Mutating an antibody Fv against bacterial ribosomal protein bS20

The target is bS20, a protein of the small subunit of the bacterial ribosome. The site is a helical surface rich in lysine and arginine, with a patch of aliphatic side chains alongside the charges.

Target sequence: MARHKSTEKRDRQSQKKRLSNRSVKSKIRTLTKHVIEALEKGDTETARKALAGAVPAIDKAGGKGIFHKKTASRKVSRLVRKVTAVKT

Starting Fv: VH: EVKLVESGGGLVQPGGSLRLACATSGFTFSDYYMSWVRQPPGKALEWLGFIESKSDGETTEYSASVKGRFTISRDNSQSSLYLQMNTLRAEDSATYYCARELYYGGYFPEYWGQGTLVTVSA VL: DIVMTQSPSSLAVSAGEKVTMNCKSSQSSSEDEEEYLLYAWYQQKPGQSPKLLIYWAIVQASGVPDRFTGSGSGTDFALTISSVQAEDLAVYYCKQSGDSHTFGGGTKLEIK

This is the structural model for those sequences.
Amino acid sequence: MARHKSTEKRDRQSQKKRLSNRSVKSKIRTLTKHVIEALEKGDTETARKALAGAVPAIDKAGGKGIFHKKTASRKVSRLVRKVTAVKT
Amino acid sequence: EVKLVESGGGLVQPGGSLRLACATSGFTFSDYYMSWVRQPPGKALEWLGFIESKSDGETTEYSASVKGRFTISRDNSQSSLYLQMNTLRAEDSATYYCARELYYGGYFPEYWGQGTLVTVSA
Amino acid sequence: DIVMTQSPSSLAVSAGEKVTMNCKSSQSSSEDEEEYLLYAWYQQKPGQSPKLLIYWAIVQASGVPDRFTGSGSGTDFALTISSVQAEDLAVYYCKQSGDSHTFGGGTKLEIK
């Protein structure tokens, strides 16, 4: 079965990108979890600091096309609302 | 280190044209939205517009005050942003800043250059 | 067009005092409920370019001291400096980024 070399190269590059995207999404889930855990403990200051780490990662992923830009905006907006809704 | 340097400012007569450049380094330029903001001497900041990243199609958005007269463009191979200003008026006199947006949405100019002065007078 | 009204236009305080400055928009930054927090605060020291302090209304930008806090929602937003330092002398601008992009007129902070 004859294979075109450019097709094989494209397949390897496409697979590498998918694996990298999973790593970024996993990091974002971890950063988001840190915010949520702080909110569950009622520790608003820790939650705000964790938010300052999570938001840039989500924004960067949206800019790189890992998330659609509207999905990234929605993720950030919802996370910010959770932090601002907590009374101290 | 993220660095942005504006150039091309100067004195120009009303009705004239001027092209500003913003040379960038320290980041992958094509990944970012870029914007222009101006500040008349002693006055508030005024957003002028942005241009999208390469992956989002490099489309532009403008404030009403400059739409139709100003054009934002980028050269990703040179990591450079441009502002073409036509039909200049006295009220266009200001310091002009380029800025790198946070990655997404063109909402928040993050890193700013030092600015270049444009003076429109007879 | 959206109008951003900052208050006060200027104030002078002693070092160590708590300062709150306000920003009010004439209408929400977006009709999309998930994007109505598109507000930022910028600091511009004399002779310098603006510096981003706060974005998404409450998120502190990298390298910004903990004394700077953003708050608010809807059309009413505030920047609070918990203990003003001499180096905080600046004009502070709010920015709204929804359907339009509008800076406020600024609040000049002076240290007595």

Every statement about binding here comes from a prediction, and the structures are likewise computed rather than measured. Antibody residues carry H: or L: for the heavy or light chain, and target residues have no prefix. Numbering is sequential along each chain, with no antibody scheme applied.

In the starting model, H:Tyr103 and H:Tyr104 of CDR-H3 sit around Asp59, while H:Glu52 pairs with Lys69. CDR-L1 meets Arg74 and Arg81, and CDR-L2 covers a hydrophobic patch that includes Leu51, Val55, Val76 and Val80. Each step mutates the template, meaning the best design so far, and is compared with it.

1. Basically, H:Y103R pushes predicted binding sharply downward. The template's tyrosine lies against Asp59 and Lys60, and with arginine there the model cannot place the Fv reliably. Arginine could in principle pair with Asp59, but it also brings a positive charge close to Lys60 and gives up the ring, either of which may be costly.

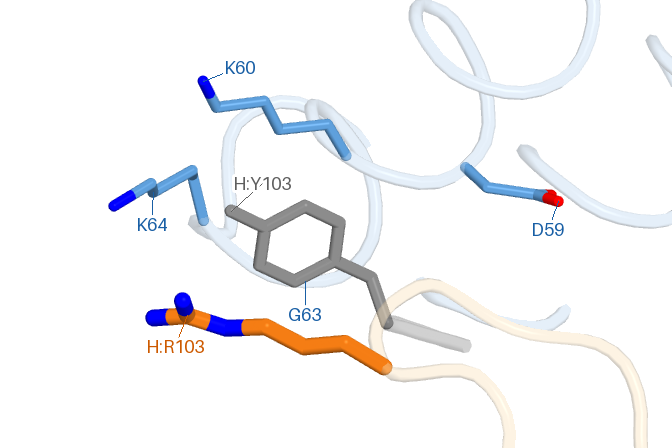
H:Y103R near Asp59, Lys60, Gly63 and Lys64, with the old side chain in gray, the new one in orange and target residues in blue. These views use one predicted model apiece and draw its polar contacts as dashes; the text counts only contacts that most of the models share.

2. Consequence of H:D31F: greatly weakened binding in the prediction. This CDR-H1 aspartate only grazes Lys64, yet the phenylalanine variant yields no trustworthy complex. So light a contact hardly explains the size of the loss, though a bulky hydrophobe is plausibly a poorer neighbor for lysine than a small acid is.

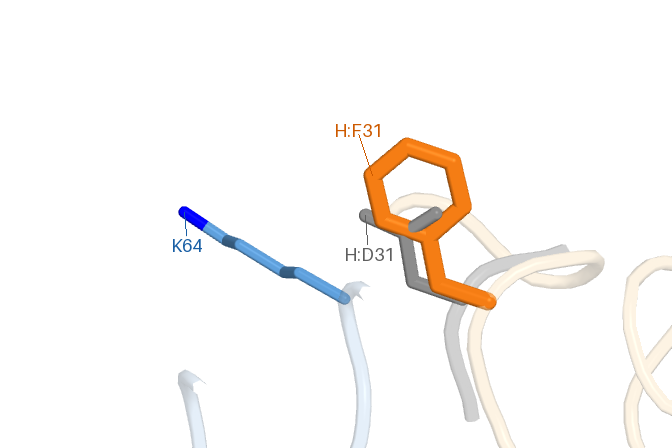
H:D31F beside the target's Lys64.

3. Binding is modelled for H:Y103D, which hurts it badly. The tyrosine's contact with Asp59 and Lys60 gives way to an uncertain docking. Aspartate might suit Lys60, but it is short and could repel Asp59. Since both charge signs fare poorly, the missing aromatic surface looks like the common cause.

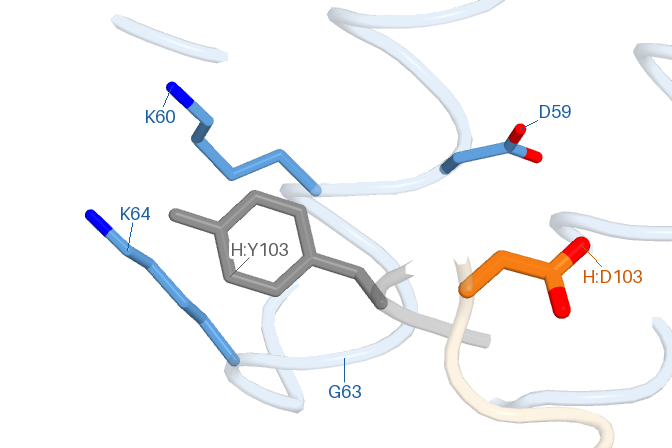
H:Y103D with Asp59, Lys60, Gly63 and Lys64 of the target.

4. Basically, L:E34D moves computed binding almost nowhere. In CDR-L1, the shorter acid still rests against Arg74 and keeps the salt bridge, and it adds a backbone hydrogen bond to Ser77. Either chain length seems able to deliver the charge. The extra bond brings no clear gain, so the template keeps its glutamate.

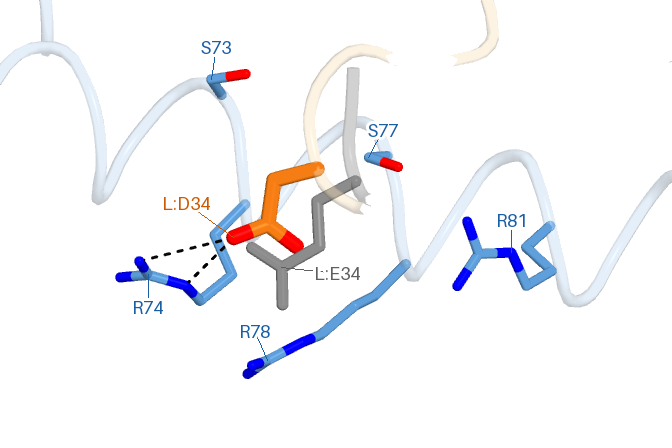
L:E34D among Ser73, Arg74, Ser77, Arg78 and Arg81.

5. Predicted consequence of H:E52Q: preserved binding. The CDR-H2 glutamate forms a salt bridge with Lys69, whereas the similarly sized but neutral glutamine makes no lasting contact with the target. That bridge apparently contributes little, as often happens when an ion pair competes with water. The template is unchanged.

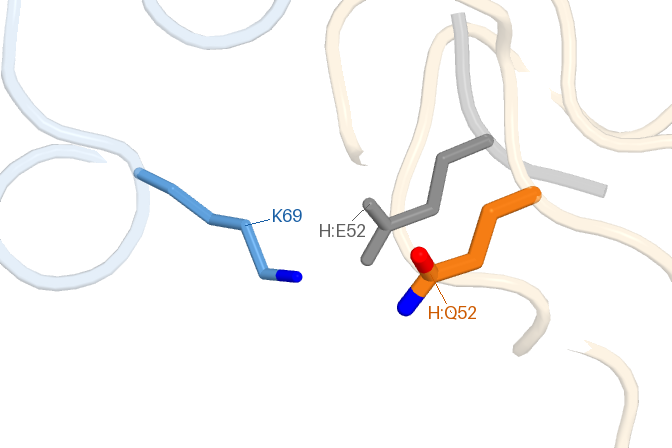
H:E52Q next to the target's Lys69.

6. Binding is computed for H:Y103K, which hurts it severely. Replacing the ring that lies on Asp59 and Lys60 leaves the complex without a dependable arrangement. Lysine has a hydrocarbon stem, but a flexible chain with a charged tip is probably a poor substitute for a rigid, flat face.

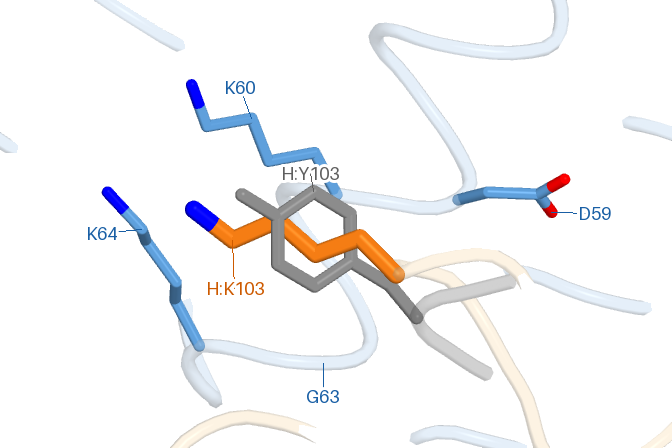
H:Y103K, overlaid on the template's pose, near Asp59, Lys60, Gly63 and Lys64.

7. Basically, H:Y103W leaves predicted binding about where it was. Tryptophan covers Asp59 and Lys60 as tyrosine does, while across the interface L:Ile58 loses its contact with Thr84. This supports the idea that the position needs a broad aromatic face. The larger ring offers no evident advantage, and tyrosine stays.

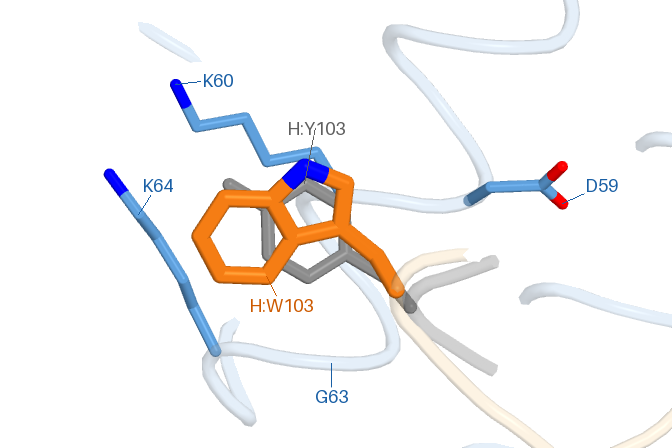
H:Y103W alongside Asp59, Lys60, Gly63 and Lys64.

8. Consequence of H:Y33F: weakened binding, as modelled. This CDR-H1 tyrosine makes only glancing contact with Lys69, but without its hydroxyl the Fv's placement becomes uncertain. The target contacts do not account for that. The hydroxyl may help organize nearby loops or keep the lysine's surroundings polar.

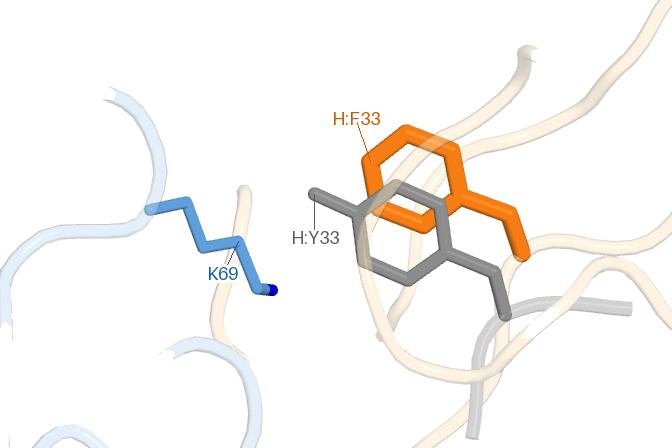
H:Y33F and the target's Lys69.

9. Binding is evaluated for H:Y103F, which is predicted to hurt it. Phenylalanine retains the ring that meets Asp59 and Lys60 in the template, and the loss is smaller than with the charged replacements, but no reliable complex emerges. A ring alone seems insufficient. Tyrosine and tryptophan both add bulk and a polar hydrogen-bond donor, either of which could matter.

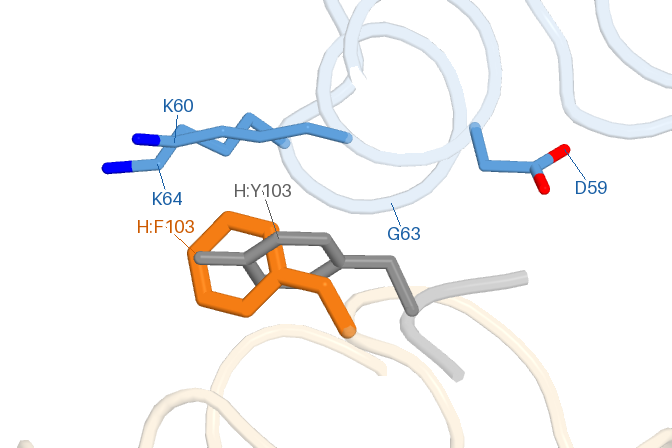
H:Y103F shown with Asp59, Lys60, Gly63 and Lys64.

10. Basically, L:I58L drives modelled binding steeply downward. This CDR-L2 isoleucine nestles among Leu51, Val80, Val83 and Thr84, and the leucine variant cannot be docked with any certainty. The two side chains have the same size and similar hydrophobicity but branch at different carbons, which suggests that this patch is selective about shape.

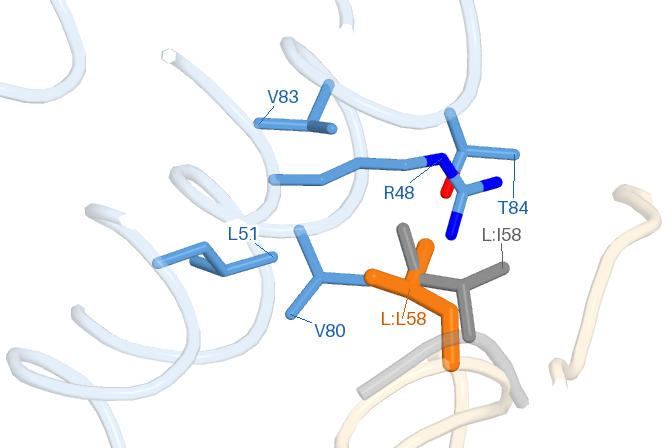
L:I58L amid Arg48, Leu51, Val80, Val83 and Thr84.

11. Expected consequence of L:I58V: much weaker binding. Valine keeps isoleucine's beta branch and is just one carbon smaller, yet it too leaves the binding mode unresolved. It may be too short to span the patch from Leu51 to Val83. Taken with step 10, this implies that both branching and reach count.

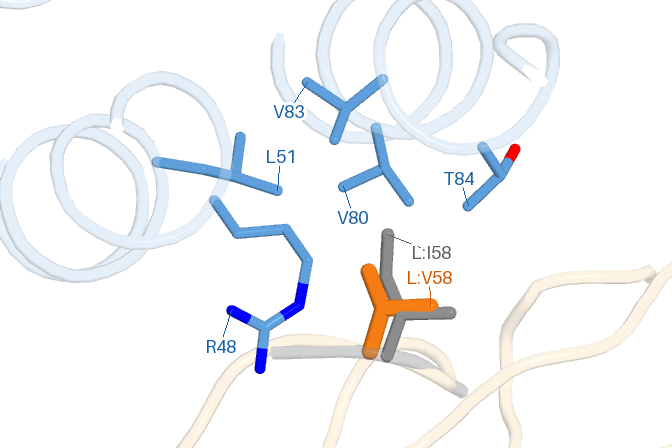
L:I58V with Arg48, Leu51, Val80, Val83 and Thr84 around it.

12. Binding is modelled for H:Y107R, which helps it greatly. The tyrosine at this CDR-H3 position has no consistent contact with the target, whereas arginine hydrogen-bonds to Ser73. Its long chain and donor-rich tip probably reach a partner that the ring cannot, even on a target this positively charged. That bond alone may not explain so large a gain. This variant becomes the template.

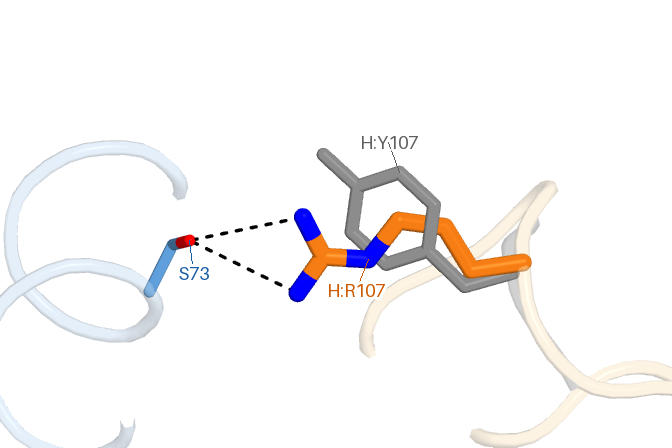
H:Y107R beside the target's Ser73.

13. Basically, L:Y36E pushes predicted binding upward. This CDR-L1 tyrosine hydrogen-bonds to Arg81 in the starting design but only brushes it in the current template. Glutamate forms a salt bridge with Arg81 instead. Elsewhere, L:Trp56 regains contact with Ser73, while L:Glu33 loses the template's salt bridges to Arg78 and Arg81. The net gain suggests that L:Glu36 is a better-placed partner for the arginine, and the mutation is carried forward.

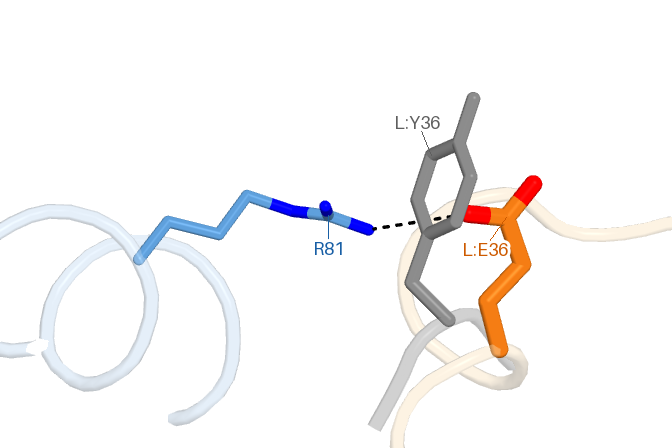
L:Y36E next to the target's Arg81.

14. Computed consequence of H:Y104E: weakened binding. In the template, this CDR-H3 tyrosine leans on Asp59 and Lys69 and hydrogen-bonds to the backbone of Lys69. Glutamate keeps only the Asp59 contact and forms no salt bridge with the lysine. Lost packing and two neighboring acids are the likely costs, so the mutation is dropped.

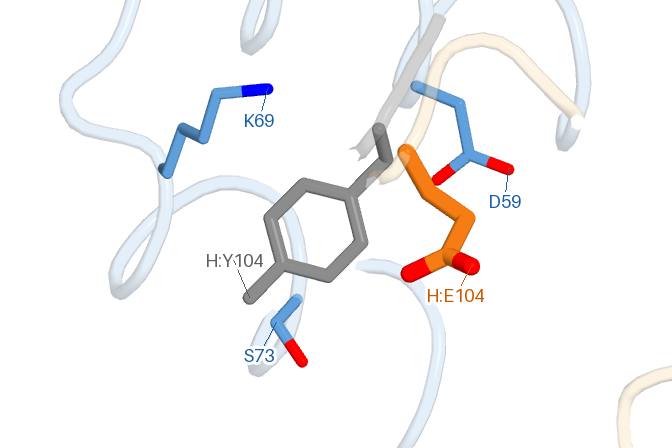
H:Y104E with Asp59, Lys69 and Ser73.

15. Binding is evaluated for H:Y103K, now alongside H:Y107R/L:Y36E, and the prediction is again a large loss. The template's tyrosine still rests on Asp59 and Lys60, and lysine once more gives no credible docking. The gains made elsewhere do not appear to make this ring dispensable, and the template keeps it.

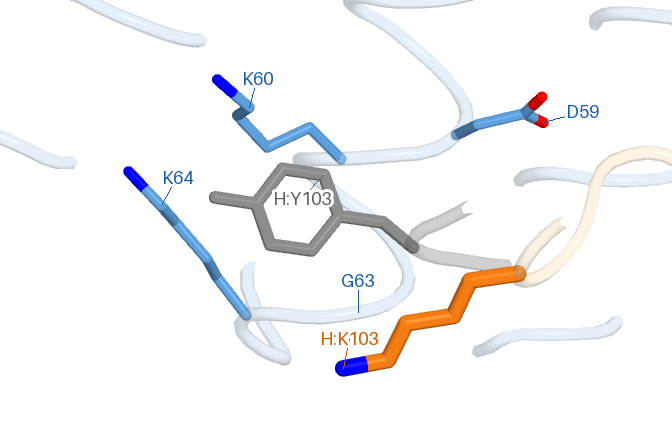
H:Y103K in the vicinity of Asp59, Lys60, Gly63 and Lys64.

16. Basically, H:Y104L moves expected binding upward. Leucine gives up the tyrosine's hydrogen bond to the Lys69 backbone, but it keeps contact with Asp59 and Lys69, adds Gly62 and Ala72, and makes a backbone hydrogen bond to Asp59. Nearby, H:Tyr103 gains its own backbone hydrogen bond to Asp59, and H:Asp31 forms a salt bridge with Lys64. A compact hydrophobe may fit better over the small glycine and alanine, letting the loop settle closer. The mutation joins the template.

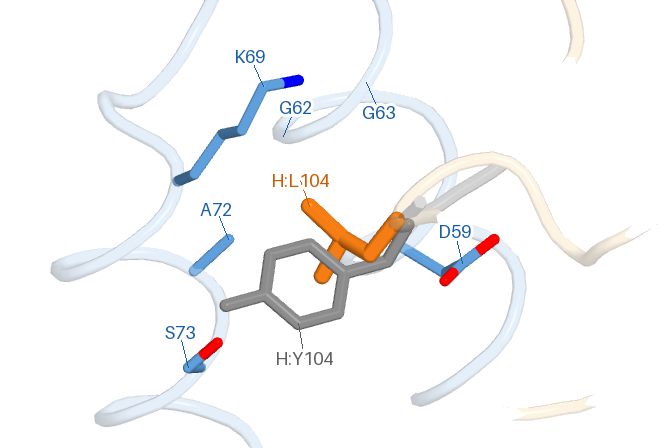
H:Y104L among Asp59, Gly62, Gly63, Lys69, Ala72 and Ser73.

17. Consequence of L:V59M: weakened binding in the model. Methionine touches Leu51 and Val55 just as the CDR-L2 valine does, so the differences lie elsewhere. L:Ile58 trades Leu51 for Thr84, L:Glu34 loses contact with Ser73, and the framework salt bridge from L:Asp66 to Lys49 disappears. The longer side chain plausibly nudges the light chain out of position. Valine stays.

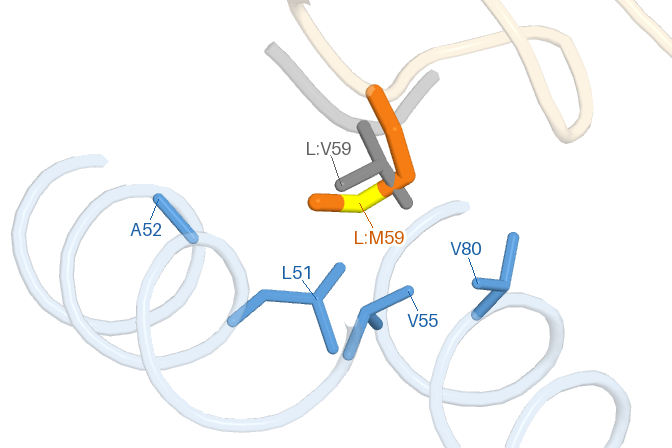
L:V59M with Leu51, Ala52, Val55 and Val80.

The best design overall is the template from step 16, carrying H:Y104L/H:Y107R/L:Y36E. It is predicted to bind far better than the starting Fv, and its interface is modelled with confidence.

Final Fv: VH: EVKLVESGGGLVQPGGSLRLACATSGFTFSDYYMSWVRQPPGKALEWLGFIESKSDGETTEYSASVKGRFTISRDNSQSSLYLQMNTLRAEDSATYYCARELYLGGRFPEYWGQGTLVTVSA VL: DIVMTQSPSSLAVSAGEKVTMNCKSSQSSSEDEEEELLYAWYQQKPGQSPKLLIYWAIVQASGVPDRFTGSGSGTDFALTISSVQAEDLAVYYCKQSGDSHTFGGGTKLEIK

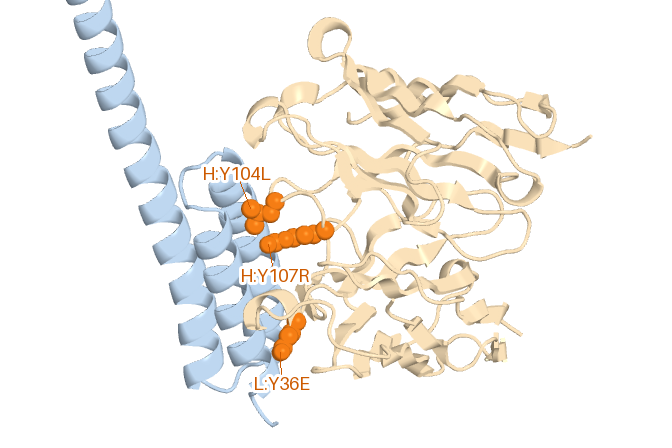
The whole final complex, with the target in pale blue, the Fv in pale orange and the side chains changed by H:Y104L/H:Y107R/L:Y36E as orange spheres.

So what does bS20 want from a binder? Around Asp59, the predictions favor a close-fitting CDR-H3. That means a large aromatic with a polar group at H:103, where tyrosine and tryptophan both serve, and a compact hydrophobe such as leucine at H:104, over Gly62 and Ala72. Arginine at H:107, reaching Ser73, gives the largest predicted gain.

On the light chain, they favor an exact fit to the aliphatic patch, with isoleucine at L:58 and valine at L:59. L:Leu37, L:Tyr55 and L:Trp56 also line this surface, although no step varies them. Acids suit the surrounding basic residues: L:Glu36 pairs with Arg81, H:Asp31 with Lys64, and L:Asp32 and L:Glu34 with Lys70 in the final model. Not every salt bridge matters, since the one from H:Glu52 can go at no clear predicted cost.

The predictions argue against a charged residue or phenylalanine at H:103, glutamate at H:104, phenylalanine at H:31 or H:33, and methionine at L:59. They also warn against treating similar hydrophobes as interchangeable at L:58, where neither leucine nor valine can stand in for isoleucine.